# Binder Substitutions Against a NAM-Associated C-Terminal Domain

The target was the No apical meristem-associated C-terminal domain-containing protein from Gossypium.

Target sequence: MSSKQDYWQILQKRLKKPTVGKKKVRKLKLIKATMVKMREEMTQLVNMADNCHRRIVEAREEIRAQLVAADTRDALINEFICSWIDKNDSD

Starting binder sequence: MSEEEKDEKILKEIKEEFKKLRKKLEKSEKNVDKVIKELKEIAIKGLKKGKTIEEIDEEQLKLVNKTAKEDMKLIEEAARNKAKLLLKLLD

Predicted structure:
Amino acid sequence: MSSKQDYWQILQKRLKKPTVGKKKVRKLKLIKATMVKMREEMTQLVNMADNCHRRIVEAREEIRAQLVAADTRDALINEFICSWIDKNDSD
Amino acid sequence: MSEEEKDEKILKEIKEEFKKLRKKLEKSEKNVDKVIKELKEIAIKGLKKGKTIEEIDEEQLKLVNKTAKEDMKLIEEAARNKAKLLLKLLD
């Protein structure tokens, strides 16, 4: 298992430390504003992927329903034919 | 290279990574109809080979899960790369 560092936890931890100096405060504000924009864009992209997944799942469920309905019709037809054959044999 | 030029380069790299992810997910979104078509083909081929509804359902589920995993993997990798770039900006 390769090492996958959780850079988000590291970043959040460093942003909580007290900051001195106007240069570092301005840079920290820039980073926080960038993180807000990135979160908004990531949310939109996750929603896009979720919509794609939902559409595919719904299509699979519709196909399954059609397969079950067709199988039921075939079983009913076969039951009717067998009943008709049995009735003629007894007669 | 000044610190401000370094910061602007990092922010540009973050923007470019976001553009790449968006393009890949938009391509995946356009591909949804193709995946739905593949689900239908799995059902048709399975019926011709005498597969049960459950066997067809399992094969379709593998395709659904593969597509979802690919999209989520792209999102996760992009989030990790962006966090890494933000840590560089903080330094």
């Amino acid at each position: 298992m390769s090492s996958k560092q959780d850079y988000w936890q590291i970043l959040q931890k460093r942003l909580k430390k007290p900051t001195v100096g106007k240069k570092k405060v301005r840079k920290l504000k820039l980073i926080k504003a960038t993180m807000v924009k990135m979160r908004e864009e990531m949310t939109q992209l996750v929603n896009m992927a979720d919509n794609c997944h939902r559409r595919i799942v719904e299509a699979r469920e519709e196909i399954r329903a059609q397969l079950v309905a067709a199988d039921t019709r075939d079983a009913l037809i076969n039951e009717f034919i067998c009943s008709w054959i049995d009735k003629n044999d007894s007669d | 290279m000044s610190e401000e030029e370094k910061d602007e380069k990092i922010l540009k790299e973050i923007k470019e990574e976001f553009k790449k992810l968006r393009k890949k997910l938009e391509k995946s979104e356009k591909n949804v109809d193709k995946v739905i078509k593949e689900l239908k083909e799995i059902a048709i081929k399975g019926l011709k080979k005498g597969k049960t509804i459950e066997e067809i359902d399992e094969e379709q589920l593998k395709l659904v899960n593969k597509t979802a995993k690919e999209d989520m993997k792209l999102i996760e990798e992009a989030a990790r790369n962006k966090a890494k770039l933000l840590l560089k900006l903080l330094d």

The structures and the effects of every substitution were computed from modelled interfaces, and nothing was measured by experiment.

## Residue 18 and the C-Terminal Half of Helix 2

The first variant combined F18Y in the middle of binder helix 1 with L89K near the end of helix 2, and its binding to the target was expected to decrease relative to the starting design. Phe18 had packed against target Met38, Glu41, Met42 and Leu45. Tyr18 lost Leu45 but formed a hydrogen bond to the backbone of Met38. At position 89, Leu had packed on target Ile31, while Lys made only slight contact with target Lys27. Binder Glu3 and Asp7 also lost their salt bridges to Lys27. Placing a positive charge near Lys27 probably did not help, though the two substitutions were not separated. The starting design remained the current lead.

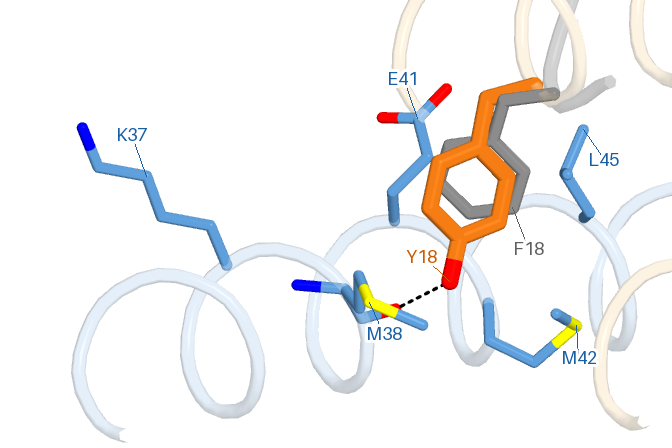
Close-up of F18Y near target residues Met38, Glu41, Met42 and Leu45, with the old side chain in gray, the new one in orange and the target in blue. The close-ups each come from a single predicted structure, whose polar contacts are dashed; some don't hold up in repeat predictions, and the text doesn't count them.

According to the structural model, F18Q together with A78N, a helix 2 substitution, increased binding to the target. Gln18 kept only the contact with target Glu41, giving up Met38, Met42 and Leu45. Ala78 had made no steady contact, and Asn78 just reached Met42. The listed contacts therefore shrank while the prediction improved, and they do not explain the gain. Nor can it be assigned to either substitution. This variant became the current lead, carrying Gln18 and Asn78.

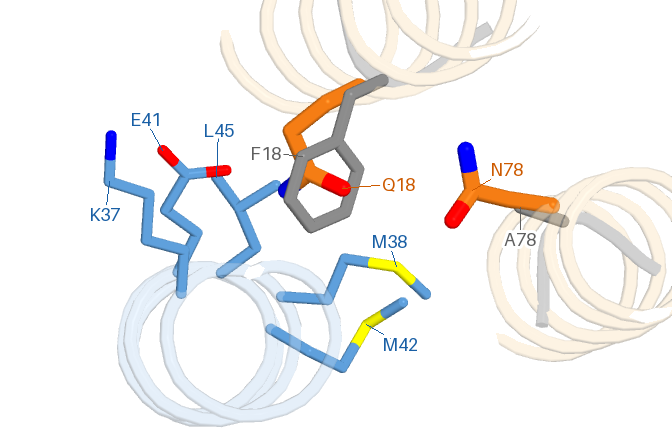
Close-up of F18Q and A78N near target residues Met38, Glu41, Met42 and Leu45.

## The Start of Helix 2 and the Facing Stretch of Helix 1

Taken together, R22K in helix 1 and I53R at the start of helix 2 appeared to be binding-neutral in the model. Lys22 kept the packing of Arg22 on target Leu45. Ile53 had packed on target Leu67, Val68 and Asp71; Arg53 stayed against Leu67 and Val68 and formed a salt bridge with Asp71. An aliphatic side chain and a long, positively charged one both seemed to fit here, presumably because the site offers greasy and acidic neighbors side by side. The current lead was unchanged.

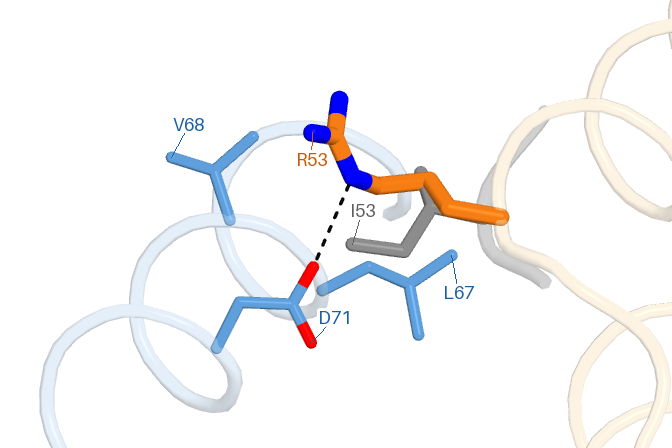
Close-up of I53R near target residues Leu67, Val68 and Asp71.

Against the current lead, L61E with K82W, both in helix 2, was predicted to leave the binder essentially unchanged. Leu61 had packed on target Arg60, and Glu61 kept that contact while adding a salt bridge, as opposite charges allow. Lys82 had packed on target Met38; Trp82 also covered Trp8 and Met42. Elsewhere, binder Arg22 gained a hydrogen bond to target Gln44, while Glu29 lost its packing on Met48. The additional contacts brought no predicted benefit, and neither substitution was carried forward.

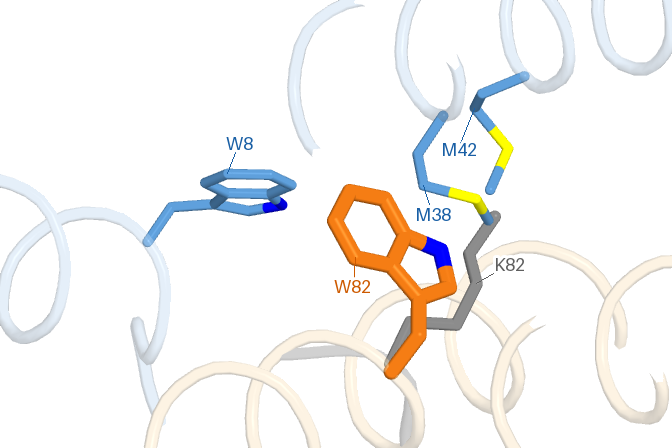
Close-up of K82W near target residues Trp8, Met38 and Met42.

With Q18F and E26K modelled into helix 1, the binder was predicted to bind the target about as before. Phe18, the original residue, regained contact with target Leu45 while staying on Glu41. Lys26 packed on target Met48, as Glu26 had. Restoring Phe18 thus carried no clear predicted cost in this pairing, which leaves the contribution of F18Q to the earlier gain uncertain. The lead kept Gln18 and Glu26.

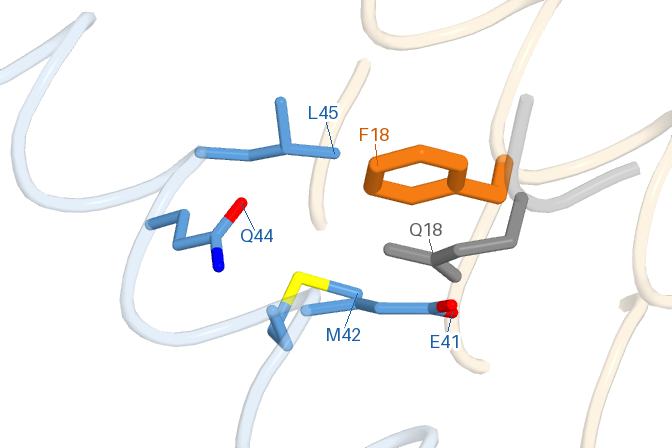
Close-up of Q18F near target residues Glu41, Met42 and Leu45.

Once I53K and R80Q, at opposite ends of helix 2, were considered, binding of the binder to the target was expected to increase relative to the current lead. Lys53 kept the packing of Ile53 on target Leu67 and Val68 but not on Asp71. Arg80 had packed on target Tyr7; Gln80 instead formed hydrogen bonds to Asp6 and to the backbone of Tyr7. The uncharged, polar Gln may suit this polar edge well, although the contribution of I53K was not isolated. The new lead carried Lys53 and Gln80.

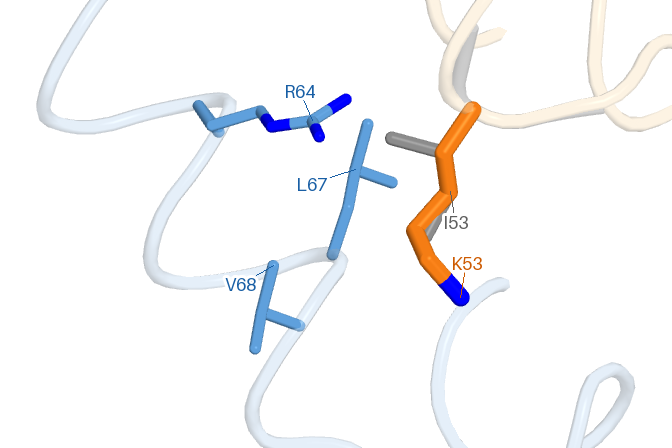
Close-up of I53K near target residues Arg64, Leu67 and Val68, with the old binder laid onto the new pose.

## Along Helix 2

According to the structural model, the helix 2 substitutions D57I, T67D and I75F together left binding to the target unaffected. Asp57 had formed a salt bridge with target Arg60, which Ile57 could not make, though its backbone hydrogen bond to Arg60 remained and it packed on Arg64. Residue 67 only grazed target Ile56 before and after. Phe75 extended the contact of Ile75 with Val46 to Met42, Leu45 and Ala49. A gain from the larger aromatic side chain may have been offset by the lost charge pairing, but the three effects were not separated. The lead stayed as it was.

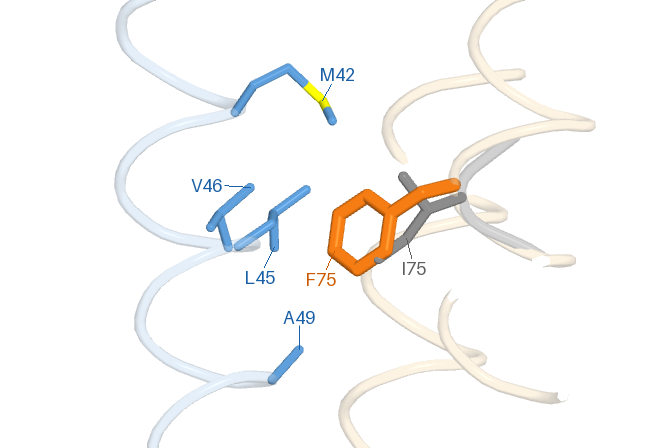
Close-up of I75F near target residues Met42, Leu45, Val46 and Ala49.

Taken together, K53M, A68I and N78H, all in helix 2, appeared to disfavor binding in the model. Met53 packed on target Leu67 and Val68 just as Lys53 had. Ile68 made firmer contact with target His53 than Ala68, and His78 packed on Met42, which Asn78 had only brushed. Binder Asp71 even gained a hydrogen bond to His53. More contact thus accompanied a poorer prediction, and the contacts do not explain it. The lead kept Lys53, Ala68 and Asn78.

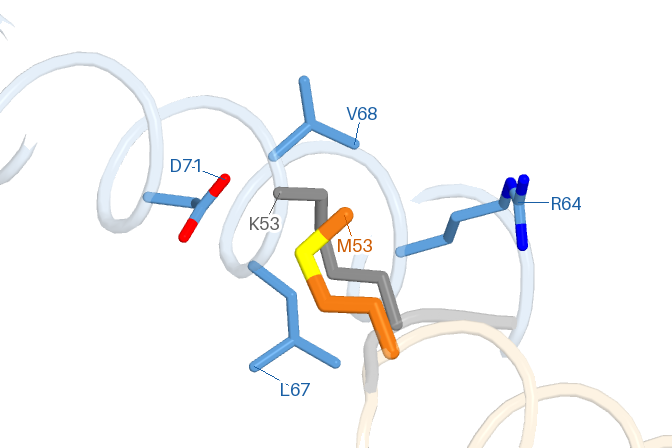
Close-up of K53M near target residues Arg64, Leu67, Val68 and Asp71.

## The Outer Ends of the Two Helices

Against the current lead, L11M near the start of helix 1 with L87I near the end of helix 2 was predicted to leave the binder unchanged. Met11 packed on target Leu30 and Thr34, as Leu11 had. Ile87 kept all three partners of Leu87: Tyr7, Ile10 and Leu11. Exchanging one hydrophobic side chain for another of similar size probably preserved what mattered at both sites. The lead retained both leucines.

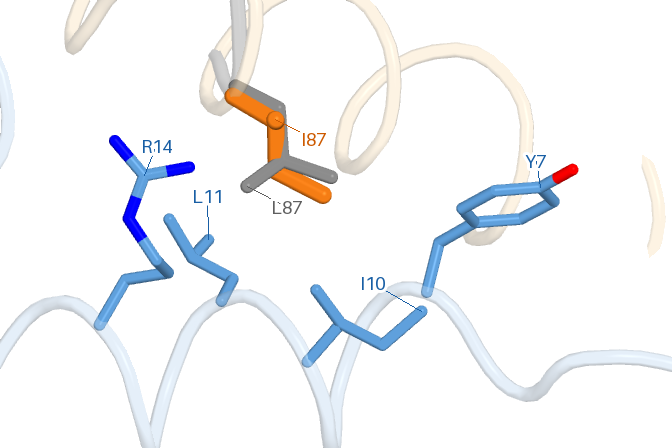
Close-up of L87I near target residues Tyr7, Ile10, Leu11 and Arg14.

With L21F in helix 1 and Q80R in helix 2, the binder was predicted to bind the target more loosely. Phe21 retained the contacts of Leu21 with target Met42 and Leu45. Arg80, the original residue, lost the hydrogen bonds of Gln80 to Asp6 and the Tyr7 backbone and sat near target Lys4. That repulsion between like charges is a plausible reason for the decline, but L21F may have contributed. The lead kept Leu21 and Gln80.

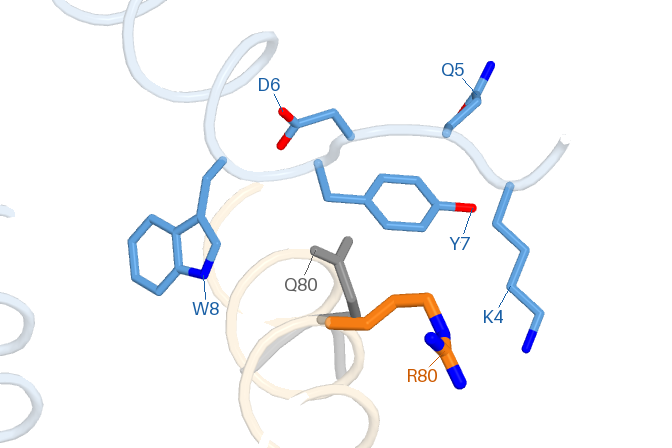
Close-up of Q80R near target residues Lys4, Asp6, Tyr7 and Trp8.

## Around Target Arg60

Once E54Q and L61F in helix 2 were considered, binding of the binder to the target was expected to stay level with the current lead. Residue 54 made no steady target contact in either form. Phe61 packed on target Arg60, as Leu61 had, while neighboring Lys53 lost its contact with Val68. Together with the earlier L61E variant, this suggested that position 61 tolerates aliphatic, acidic and aromatic side chains against Arg60. The lead was unchanged.

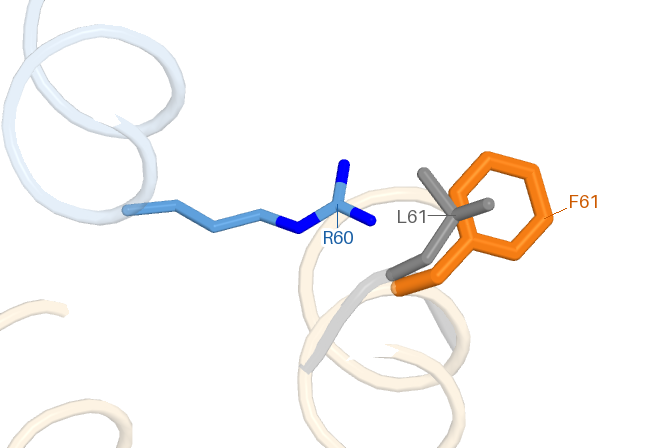
Close-up of L61F near target residue Arg60.

According to the structural model, Q60N and K84Q, both in helix 2, left binding to the target unaffected. Gln60 had packed on target Arg60, whereas the shorter Asn60 only skimmed Arg60 and Ile63. Gln84 kept the packing of Lys84 on Tyr7 without its charge. Binder Asp57 lost its backbone hydrogen bond to Arg60 but packed on Arg64, and Ile56 gained contact with Leu67. These small losses and gains may have balanced. Gln60 and Lys84 stayed in the lead.

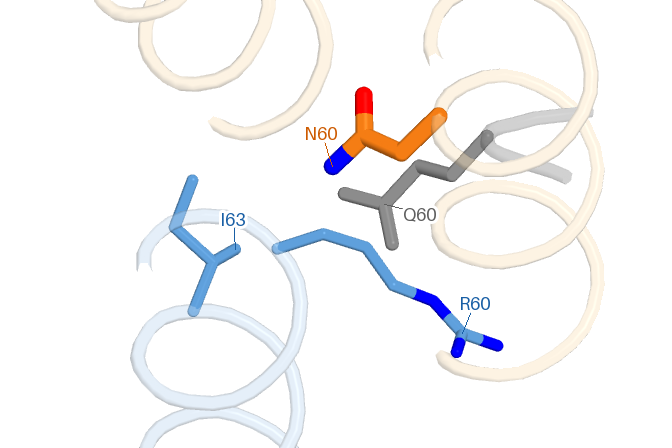
Close-up of Q60N near target residues Arg60 and Ile63.

## Residue 89, Residue 53 and the Loop

Taken together, I36V in helix 1 and L89K at the end of helix 2 appeared to disfavor binding in the model. Val36 packed on target Ala59, as Ile36 had. Lys89 stayed against Ile31 and also packed on Lys27, but without the backbone hydrogen bond that Leu89 had made to Lys27. The salt bridges from binder Glu3 and Asp7 to Lys27 disappeared too. As in the first variant, Lys89 placed like charges close together, which probably counted against it. The lead kept Ile36 and Leu89.

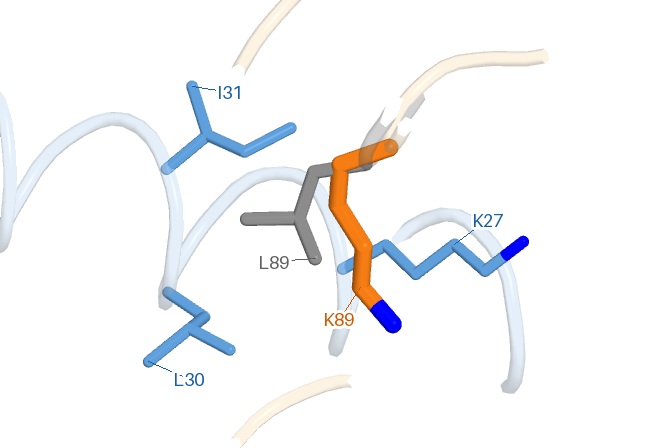
Close-up of L89K near target residues Lys27, Leu30 and Ile31.

Against the current lead, L21H in helix 1, K51R in the loop and K53L in helix 2 were together predicted to leave the binder a poorer one. His21 kept target Leu45 but lost Met42. The backbone hydrogen bond from residue 51 to target Arg73 was lost, and Arg51 made no steady contact. Leu53 packed on Leu67 and Val68, just as Lys53 had. The more polar His may suit the hydrophobic Met42 and Leu45 less well than Leu, but the three effects remain entangled. None was adopted.

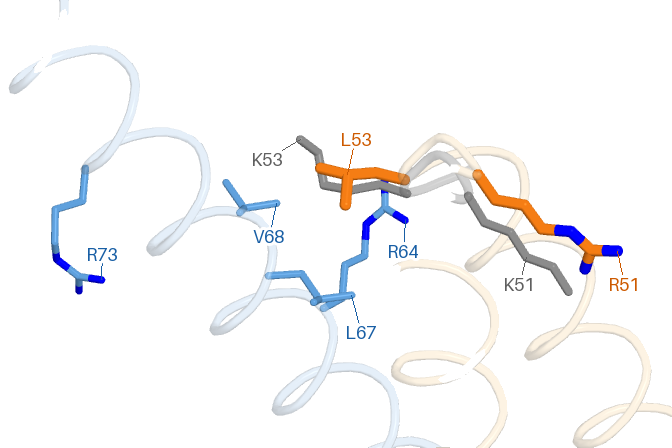
Close-up of K53L and K51R near target residues Arg64, Leu67, Val68 and Arg73.

With L11I in helix 1, K51Y in the loop and K53R in helix 2, the binder was predicted to bind the target as before. Ile11 held the contacts of Leu11 with target Leu30 and Thr34. Tyr51, like Arg51, lacked the backbone hydrogen bond to Arg73, so that loss need not be costly. Arg53 kept Leu67, gave up Val68 and formed a salt bridge with Asp71. Lys and Arg thus appeared about equally acceptable at position 53, consistent with their shared positive charge. The lead was retained.

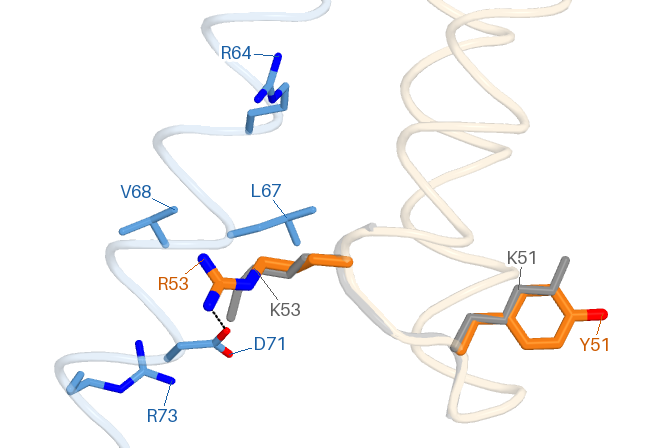
Close-up of K53R and K51Y near target residues Arg64, Leu67, Val68, Asp71 and Arg73.

Once I75F, A79R and L89Y, all in helix 2, were considered, binding of the binder to the target was expected to increase relative to the current lead. Phe75 again spread from target Val46 to Met42, Leu45 and Ala49. Arg79 packed on Trp8, which Ala79 had hardly touched. Tyr89 kept the backbone hydrogen bond to Lys27 and the packing on Ile31, and added packing on Lys27 and Leu30. Binder Glu3 and Asp7 shifted their salt bridges from Lys27 to Arg26. Larger side chains covering more of the target offer a likely reason, though no single substitution can claim the gain. All three entered the new lead.

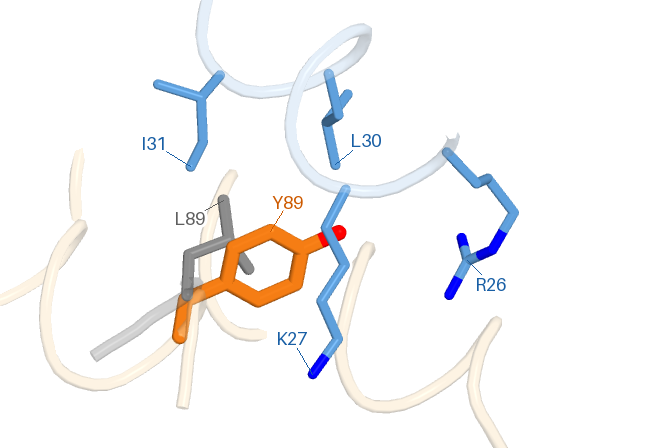
Close-up of L89Y near target residues Arg26, Lys27, Leu30 and Ile31.

## The Central Faces of Both Helices

According to the structural model, K15D in helix 1 and K82N in helix 2 left binding to the target unaffected. Residue 15 made no steady target contact as Lys or Asp. Asn82 packed on target Met38, as Lys82 had. The charge of Lys82 therefore seemed dispensable, in line with the earlier neutral result that included Trp82. The lead kept both lysines.

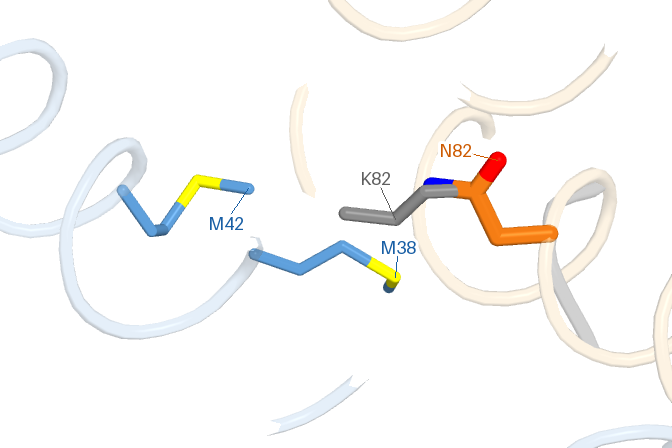
Close-up of K82N near target residues Met38 and Met42.

Taken together, D57I and Q60L in helix 2 appeared to be binding-neutral in the model. Asp57 had formed salt bridges with target Arg60 and Arg64 and a backbone hydrogen bond to Arg60; Ile57 only packed on Arg64. Leu60 kept Arg60 and added Ile63. Binder Lys53 gained a hydrogen bond to the backbone of Leu67, while Lys40 lost Ile63 and Leu61 lost Arg60. Added hydrophobic contact may have compensated for the missing charge pairs. The lead kept Asp57 and Gln60.

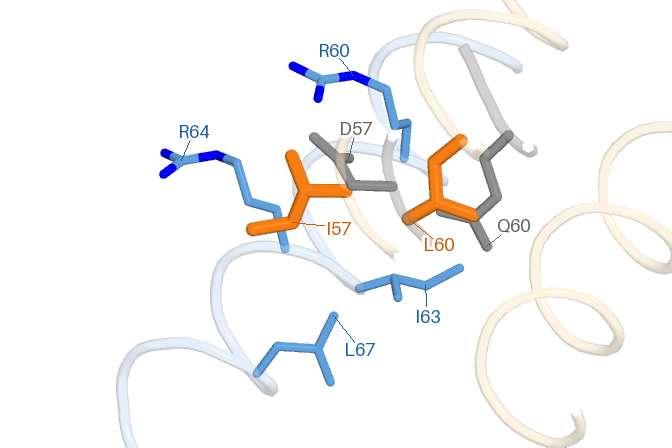
Close-up of D57I and Q60L near target residues Arg60, Ile63, Arg64 and Leu67.

Against the current lead, L21Q and V32F, both in helix 1, were together predicted to leave the binder a poorer one. Gln21 kept target Leu45 but lost Met42. Phe32 stayed on Arg55 and Ile56 but lost Cys52, which Val32 had touched. The salt bridge between binder Asp33 and target Arg55 also vanished, although binder Leu25 gained Met48 and Ala49. A polar Gln is probably a weaker match for Met42 and Leu45 than Leu, but the share due to V32F is unknown. The lead kept Leu21 and Val32.

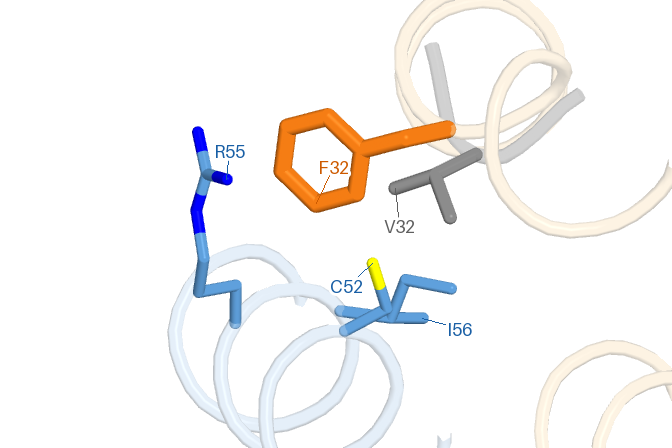
Close-up of V32F near target residues Cys52, Arg55 and Ile56.

## The Overall Best Design

The best design was the lead that had gained Phe75, Arg79 and Tyr89. It also carried Gln18, Lys53, Asn78 and Gln80, and its predicted binding was far better than that of the starting design.

Final binder sequence: MSEEEKDEKILKEIKEEQKKLRKKLEKSEKNVDKVIKELKEIAIKGLKKGKTKEEIDEEQLKLVNKTAKEDMKLFEENRQNKAKLLLKYLD

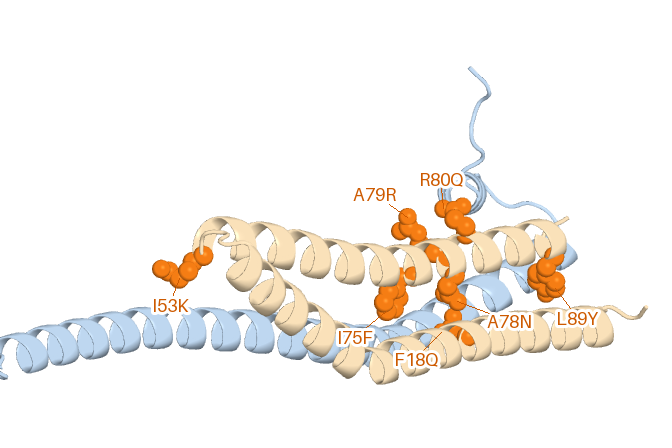
The whole final complex, with the target in pale blue, the binder in pale orange and the side chains that differ from the start as orange spheres.

## What This Target Wants from a Binder

The predictions favor two binder helices that place hydrophobic side chains along the target's greasy surface and charged or polar ones at its edges. In helix 1, Leu21 belongs against target Met42 and Leu45: Phe, His and Gln there each appeared in a weaker variant, though always alongside other substitutions. Leu11 can apparently give way to Met or Ile. Val32 is best left alone until V32F is tested separately.

In helix 2, Phe75 is a reasonable choice for the pocket lined by Met42, Leu45, Val46 and Ala49, although it accompanied one neutral result as well as one gain. Position 89 favors Tyr over Lys, since both Lys variants were predicted to be poorer and sat close to target Lys27. Position 80 favors an uncharged Gln that can reach Asp6 and the Tyr7 backbone, rather than an Arg near Lys4. Position 53 accepts Lys or Arg beside Leu67, Val68 and Asp71, while Met and Leu appeared only in poorer combinations. Positions 57, 60, 61 and 82 look forgiving.

Above all, the predictions caution against adding positive charge beside the target's lysines, and against counting contacts as proof of improvement: some variants gained contacts and were still predicted to bind no better, or worse.